The target is an aminoglycoside phosphotransferase domain-containing protein from Aspergillus.

Target sequence: MTTHRSSGWFDSKWLPQTIQPERDICGRTSQEIEALVALTKTECPCTPKYYASKHTNQSSDGWVPGGFLDYIVMEKLEGVTLSDEYLSDLPRREQQELRNAFKSSDVECQERGFYHLDASLSNLIWNKLKMKCYIVDWEARVRKAYPWDDDEYLRWGLL

Starting minibinder sequence: RSRFVFMDGDKPIDLDDLQRRVSDAETIEEIVRPARDAFAGRPDVSVKVLTDDGESVYDVPAR

Here is the predicted structure of the unmutated complex.
Amino acid sequence: MTTHRSSGWFDSKWLPQTIQPERDICGRTSQEIEALVALTKTECPCTPKYYASKHTNQSSDGWVPGGFLDYIVMEKLEGVTLSDEYLSDLPRREQQELRNAFKSSDVECQERGFYHLDASLSNLIWNKLKMKCYIVDWEARVRKAYPWDDDEYLRWGLL
Amino acid sequence: RSRFVFMDGDKPIDLDDLQRRVSDAETIEEIVRPARDAFAGRPDVSVKVLTDDGESVYDVPAR
């Protein structure tokens, strides 16, 4: 019988044997490494520093034999991961401070050529003490920059 | 393919050993634990682990 999932890990270890393993570095891994390396090199103040990564493969005895097993080691960001529940409890003034901080952070990333495609509160970390909104999880992004538009607040769930 | 080494004082962290432990895993905890153990005591580090079935990010507890 299938094992229980951990948060965000995987659905089941009982995948069919006919599923072909992805042996090369996962596209999500390579997209995020490229983003974090570039953002780190240009000293982006609102994304995690990249420290290291490793591409490996699962052994013949692994969950998906020969499939990928990738690690990304990065800066631990201090703050609170946002959610609808957390936002609803914030004072209106703090919500405006958060929106202003997010705009600054998003502009910093876009000026460095990275536009985030997975706009979700769960990818934002709010550090009120530093007045910084960190943006994480860069595996889904494009190399583009758009002029700031307040519709970004709506897209990210900040309104 | 270069060997990843992340120094914790005098002790290198060996991600190749992490792969070996995960290859025997039968539960989610057995996949996540080797990375957590390798970076124990590094409160300044987060580790994302990606496989064919998903991803997880976790912080390493302080010593």

All structures and mutation effects described here come from computational prediction, not from measurement.

The first variant is S2D/V47I. Binder loop residue S2 has no stable target contact, and V47, in the binder's first strand, rests against target Y71. The pair is predicted to be tolerated without benefit, so the starting design remains the running best. In a shifted pose, I47 meets target V73 instead, apparently trading one hydrophobic contact for another.

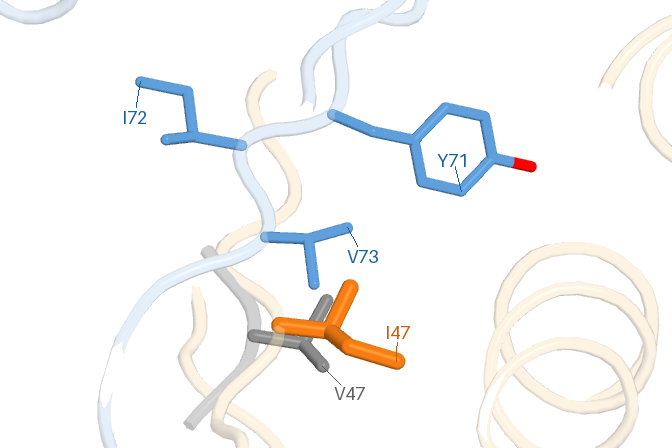
V47I with target Y71, I72 and V73, showing the old side chain in gray, the new one in orange and target residues in blue. Dashes in these pictures mark polar contacts in a single prediction; the text counts only contacts that most of the models share.

I31A/L50E alters a non-contacting residue of the second helix and first-strand L50, which touches target R28, D70 and I72. Predicted binding is about the same, and neither mutation is kept. The binder repositions, and E50 retains the backbone hydrogen bond to target D70. Its new hydrogen bond to target T29 may offset repulsion from nearby target E32 and E139.

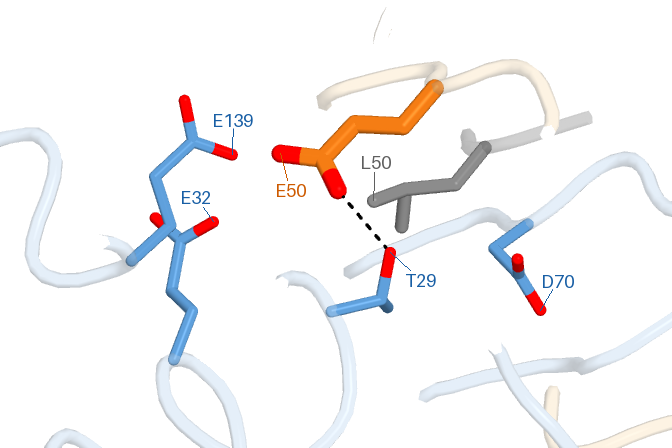
L50E with target T29, E32, D70 and E139, the old binder overlaid on the new pose.

In I28V/S46P, second-helix I28 has no consistent partner, while first-strand S46 forms a backbone hydrogen bond with target M74 and touches target K76. The variant underperforms in silico and is dropped. No reliable pose emerges. Proline lacks an amide hydrogen and plausibly disrupts strand pairing, although its effect is not separated from that of I28V.

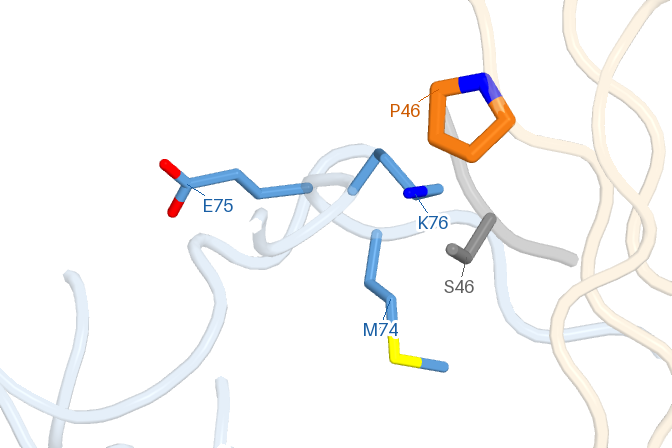
S46P overlaid on the earlier design's pose, with target M74, E75 and K76.

S23N/E55H replaces a non-contacting serine in the first helix and a second-strand glutamate that forms a salt bridge with target R28 but lies near target D137 and E139. The change is predicted to be neutral and is not retained. N23 gains a backbone hydrogen bond to target K54, while H55 only grazes target R28. Losing both attraction and repulsion at position 55 may roughly balance out.

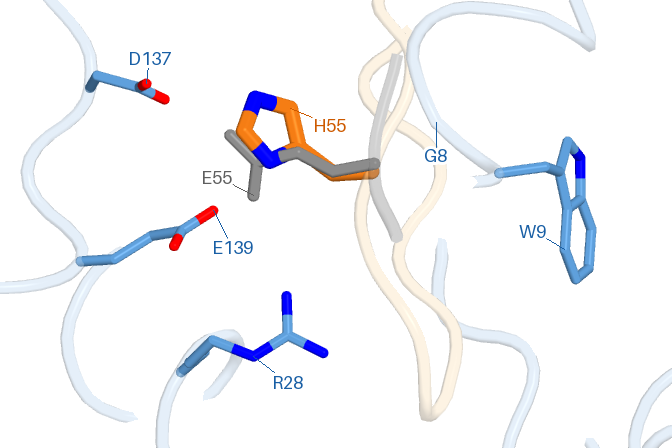
E55H with target R28, D137 and E139.

F4W/S46V changes loop residue F4, which lacks a stable contact, and S46, which lies against target M74 and K76. This variant is expected to be a stronger binder and becomes the running best. In an adjusted pose, W4 contacts target S53, K54 and Y71, while V46 keeps the backbone bond and adds packing against target M74. The larger ring, valine's preference for strands, or both could be responsible.

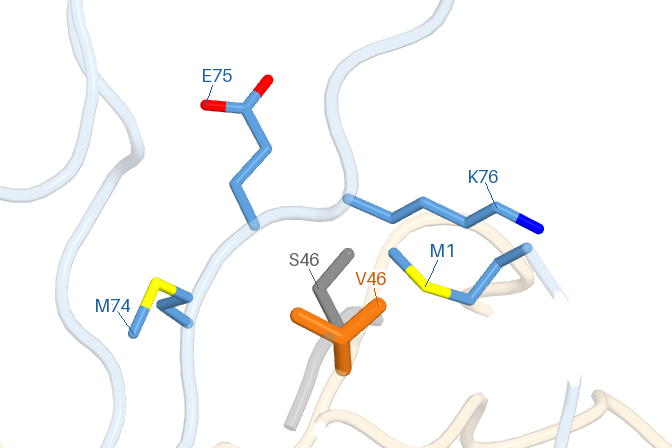
S46V with target M74, E75 and K76.

V47A/L50E affects two first-strand residues: V47 touches target Y71 and V73, and L50 touches target D70 and I72. The combination is predicted to be damaging and is discarded. The binder cannot be placed with confidence. Since L50E was tolerated in another background, the cause may be V47A or the loss of two hydrophobic side chains at once.

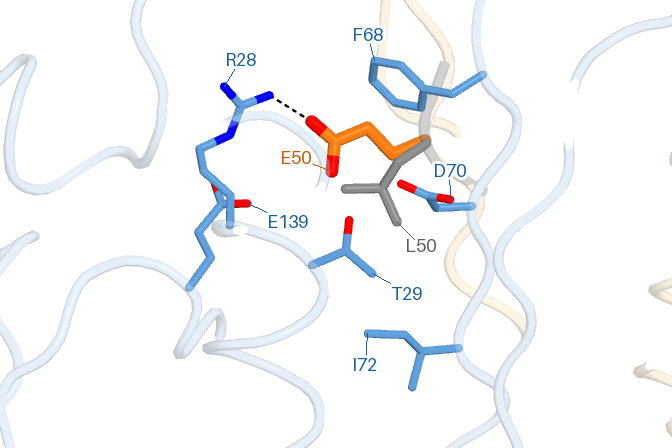
L50E with target R28, T29, D70, I72 and E139.

The single mutation I28D changes a second-helix residue that only brushes target H4. Weaker binding is predicted, so isoleucine stays. D28 makes marginal contact with target W63, the pose moves, and binder E55 loses its salt bridge to target R28. Aspartate is a poor helix former and may unsettle this part of the binder.

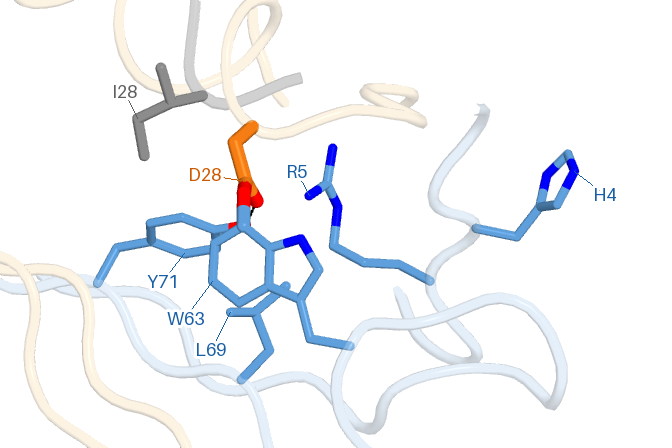
I28D with target H4, W63 and Y71.

In S2T/M7F/V45L, loop residue S2 hydrogen-bonds to the backbone of target H55, loop residue M7 touches target Y50, and first-strand V45 touches target Y51. The variant performs on a par with the running best in silico and is set aside. L45 preserves its contact, but T2 and F7 disengage. New first-helix contacts, including a salt bridge from binder D16 to target K54, may compensate.

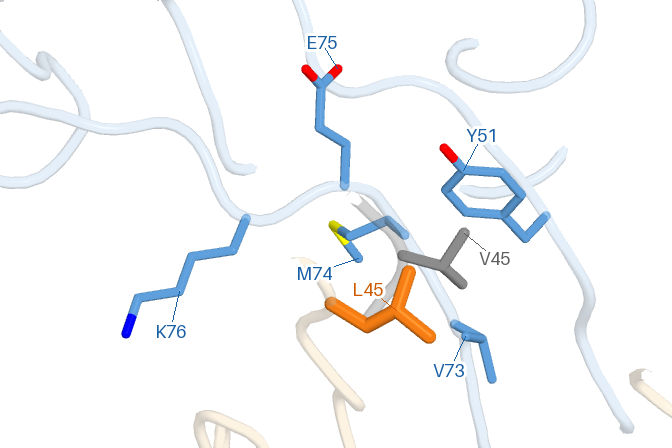
V45L with target Y51, V73 and K76.

V46I/V57L enlarges V46, which lies against target M74 and K76, and second-strand V57, which skims target M1 and T2. It is expected to be a weaker binder and is not kept. I46 has the same partners in a shifted pose, and L57 scarcely reaches target L69. These contacts do not explain the decline.

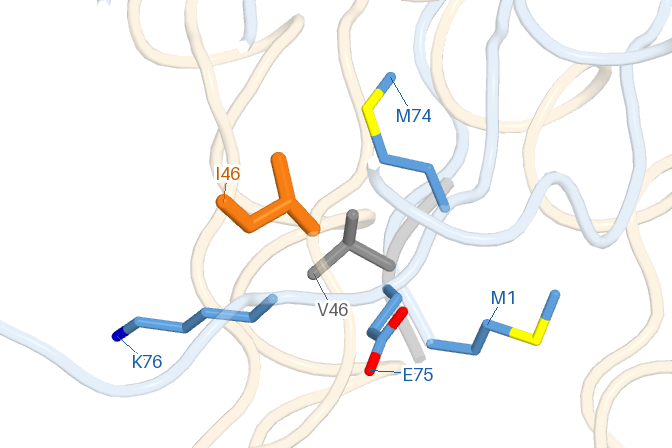
V46I with target M74, E75 and K76.

V22T/L50H changes a first-helix residue in slight contact with target K54, along with the leucine that sits on target D70 and I72. The pair underperforms in silico, leaving the running best unchanged. H50 hydrogen-bonds to target T29 and E139 but leaves target I72, and binder E55 loses its salt bridge to target R28. The new polar contacts may not repay these losses.

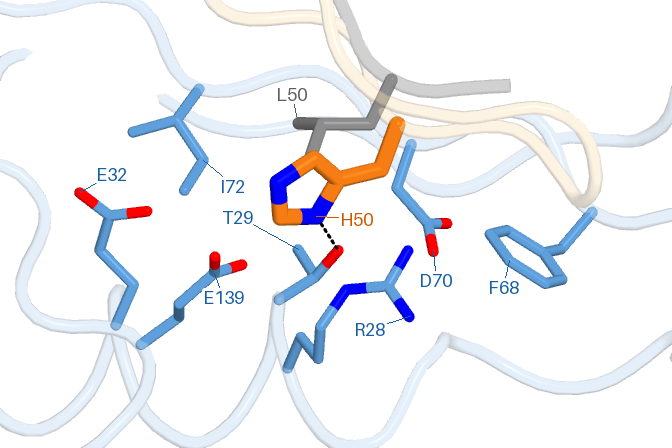
L50H with target R28, T29, I72 and E139.

L50F/D52R replaces the same leucine and loop residue D52, which touches target V64 and F68. These mutations are predicted to be damaging and are dropped. F50 contacts target R28, T29 and I72, while R52 keeps only target F68. Added bulk or the charge reversal could underlie the shifted, less favorable pose.

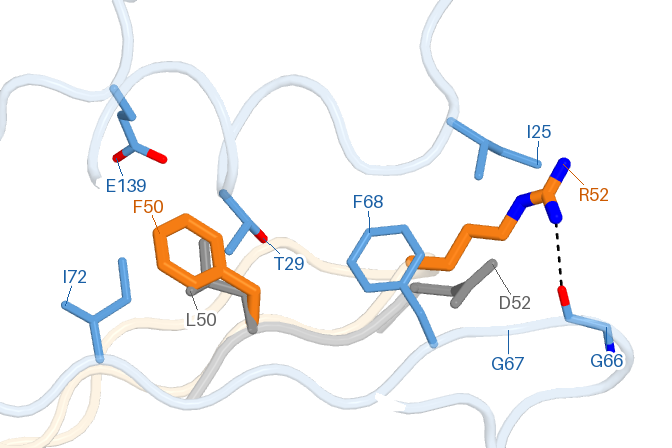
L50F/D52R with target T29, F68 and I72.

G9E adds a charged side chain at a loop position with no lasting target contact. It is predicted to be tolerated but brings no advantage, and glycine stays. Although the pose shifts and binder M7 reaches target T40 and K41, E9 itself remains unengaged, which probably accounts for the neutral result.

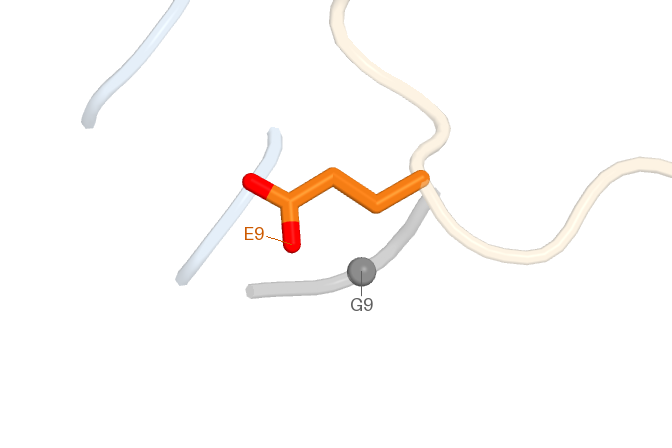
G9E with the old binder overlaid on the new pose and no target residue near enough to draw.

I31V/D44G shortens second-helix I31, which now touches target Y71, and loop residue D44, whose backbone pairs with target K76. The variant outperforms the running best by a wide margin in silico and replaces it. Both contacts persist, and in the new pose binder I28 also meets target Y71 while binder V22 reaches target S53. A smaller helix residue and a more flexible entry to the strand may let the binder settle better, but neither mutation is tested alone.

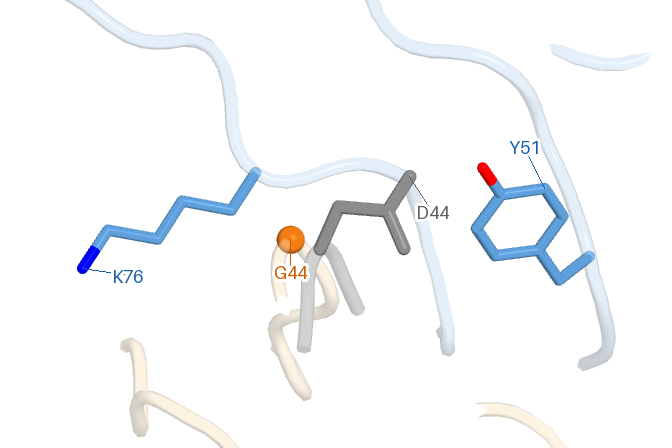
D44G with target Y51 and K76.

L50I changes only the branching of the side chain that lies on target D70 and I72. The mutation is predicted to be advantageous and is carried forward. I50 keeps both partners and the backbone bond to target D70. With no new contact to explain the gain, a plausible reason is that a beta-branched residue favors the strand conformation while preserving hydrophobic packing.

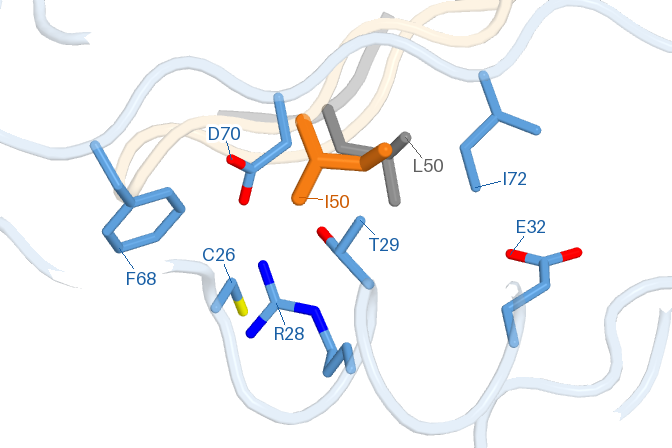
L50I with target T29, D70 and I72.

L18R/Q19L alters two first-helix residues that now touch target A52, with Q19 also hydrogen-bonding to the backbone of target S53. The result is expected to be a much weaker binder and is rejected. Neither new residue holds a contact, and as the pose moves, binder L15 and A25 lose target Y51 and K54, respectively. This helix face seems to depend on its arrangement of nonpolar and polar groups.

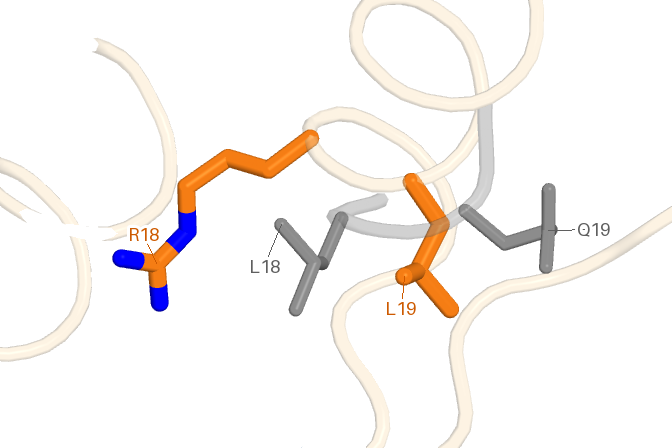
L18R/Q19L with the old binder overlaid on the new pose and no target residue within drawing range.

F6M/S23N/P61N changes two loop residues that currently lack stable contacts, plus S23, which has a backbone hydrogen bond to target K54. It outperforms in silico and becomes the running best. N23 keeps that bond, and M6 and N61 remain unengaged. Binder E55 moves away from like-charged target D137, but binder D59 loses its salt bridge to target K76, so the contacts offer no clear explanation.

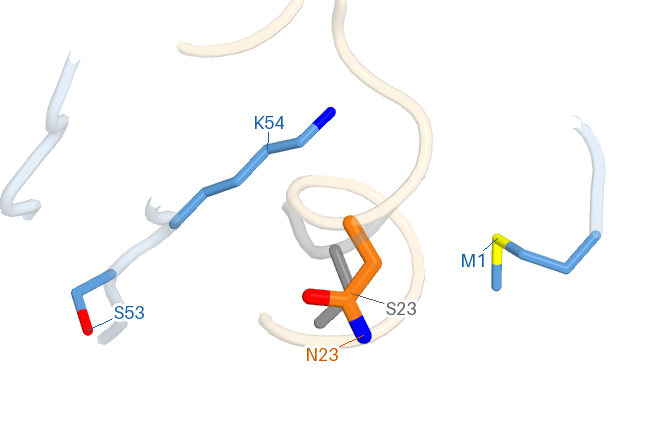
S23N with target S53 and K54.

T51S/D53A lies in the loop after the first strand, where T51 touches target Q58 and L69 and D53 has no regular partner. Predicted binding hardly changes, and the pair is not adopted. S51 makes only glancing contacts, a loss perhaps balanced by A53 meeting target W63.

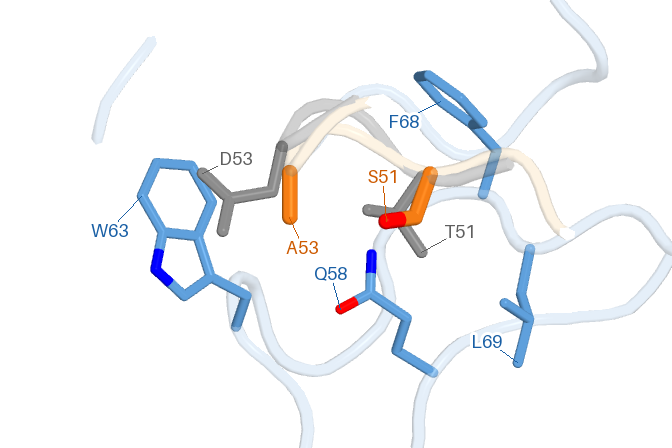
T51S/D53A with target Q58, W63, F68 and L69.

Q19Y/V49H/T51H places aromatic rings at three sites: Q19 contacts target A52 and S53, first-strand V49 contacts target Y71, and T51 contacts target Q58 and L69. The set is predicted to be severely damaging and is discarded. H49 still touches target Y71, but Y19 loses the hydrogen bond and nearly all packing, and H51 disengages. The rings probably fit poorly, though their individual effects are unresolved.

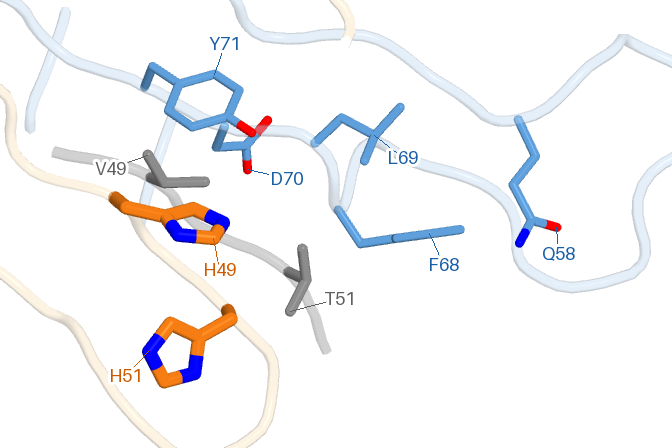
V49H/T51H with target Q58, L69 and Y71.

In V47Y/K48V, V47 rests on target Y71, while its strand neighbor K48 forms a salt bridge with target E32 and lies along target I72 and M74. The variant underperforms sharply in silico and is not kept. Y47 only grazes target I72 and V73, and V48 retains just the backbone bond to target I72. Losing the salt bridge together with packing on both faces of the strand is the likely cause.

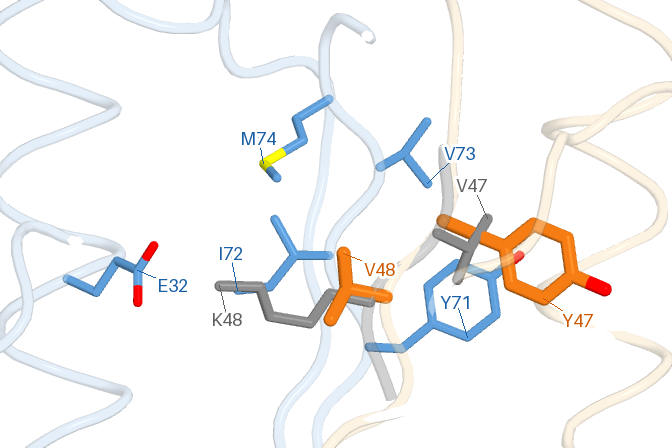
V47Y/K48V with target E32, Y71, I72, V73 and M74.

The best design overall carries F4W/F6M/S23N/I31V/D44G/S46V/L50I/P61N. It has a confidently predicted interface and is expected to be a much stronger binder than the starting design.

Final sequence: RSRWVMMDGDKPIDLDDLQRRVNDAETIEEVVRPARDAFAGRPGVVVKVITDDGESVYDVNAR

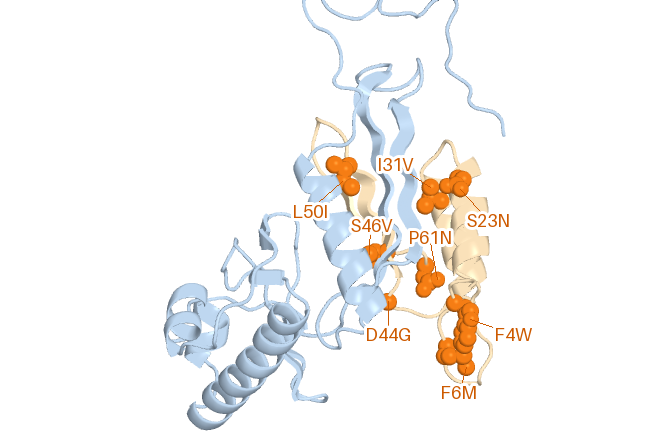
The final complex, with the target in pale blue, the binder in pale orange and side chains that differ from the start as orange spheres.

The predictions favor a binder whose positions 44, 46, 48 and 50 pair backbone to backbone with target K76, M74, I72 and D70, respectively. Beta-branched hydrophobic residues suit this strand: valine at 46, isoleucine at 50, and valines at 47 and 49 against target Y71. Lysine at 48 supplies both packing and a charge complementary to target E32. Glycine at 44 and valine at 31 are favored as a pair. Tryptophan at 4 arrives together with valine at 46 but has no stable contact in the final model.

Around the strand, the preferred design places hydrophobic I28 and V31 on target Y71, and L15, F39 and V45 on target Y51. Its first helix offers a nonpolar L18 to target A52 and a hydrogen-bonding Q19 to target S53, while compact T51 and D52 cover target Q58, V64, F68 and L69.

The predictions argue against aspartate at binder position 28. On the less direct evidence of combined mutations, they also disfavor proline or isoleucine at 46, alanine or tyrosine at 47, loss of lysine at 48, aromatic rings at 49 to 51, arginine at 18 or 52, and leucine or tyrosine at 19.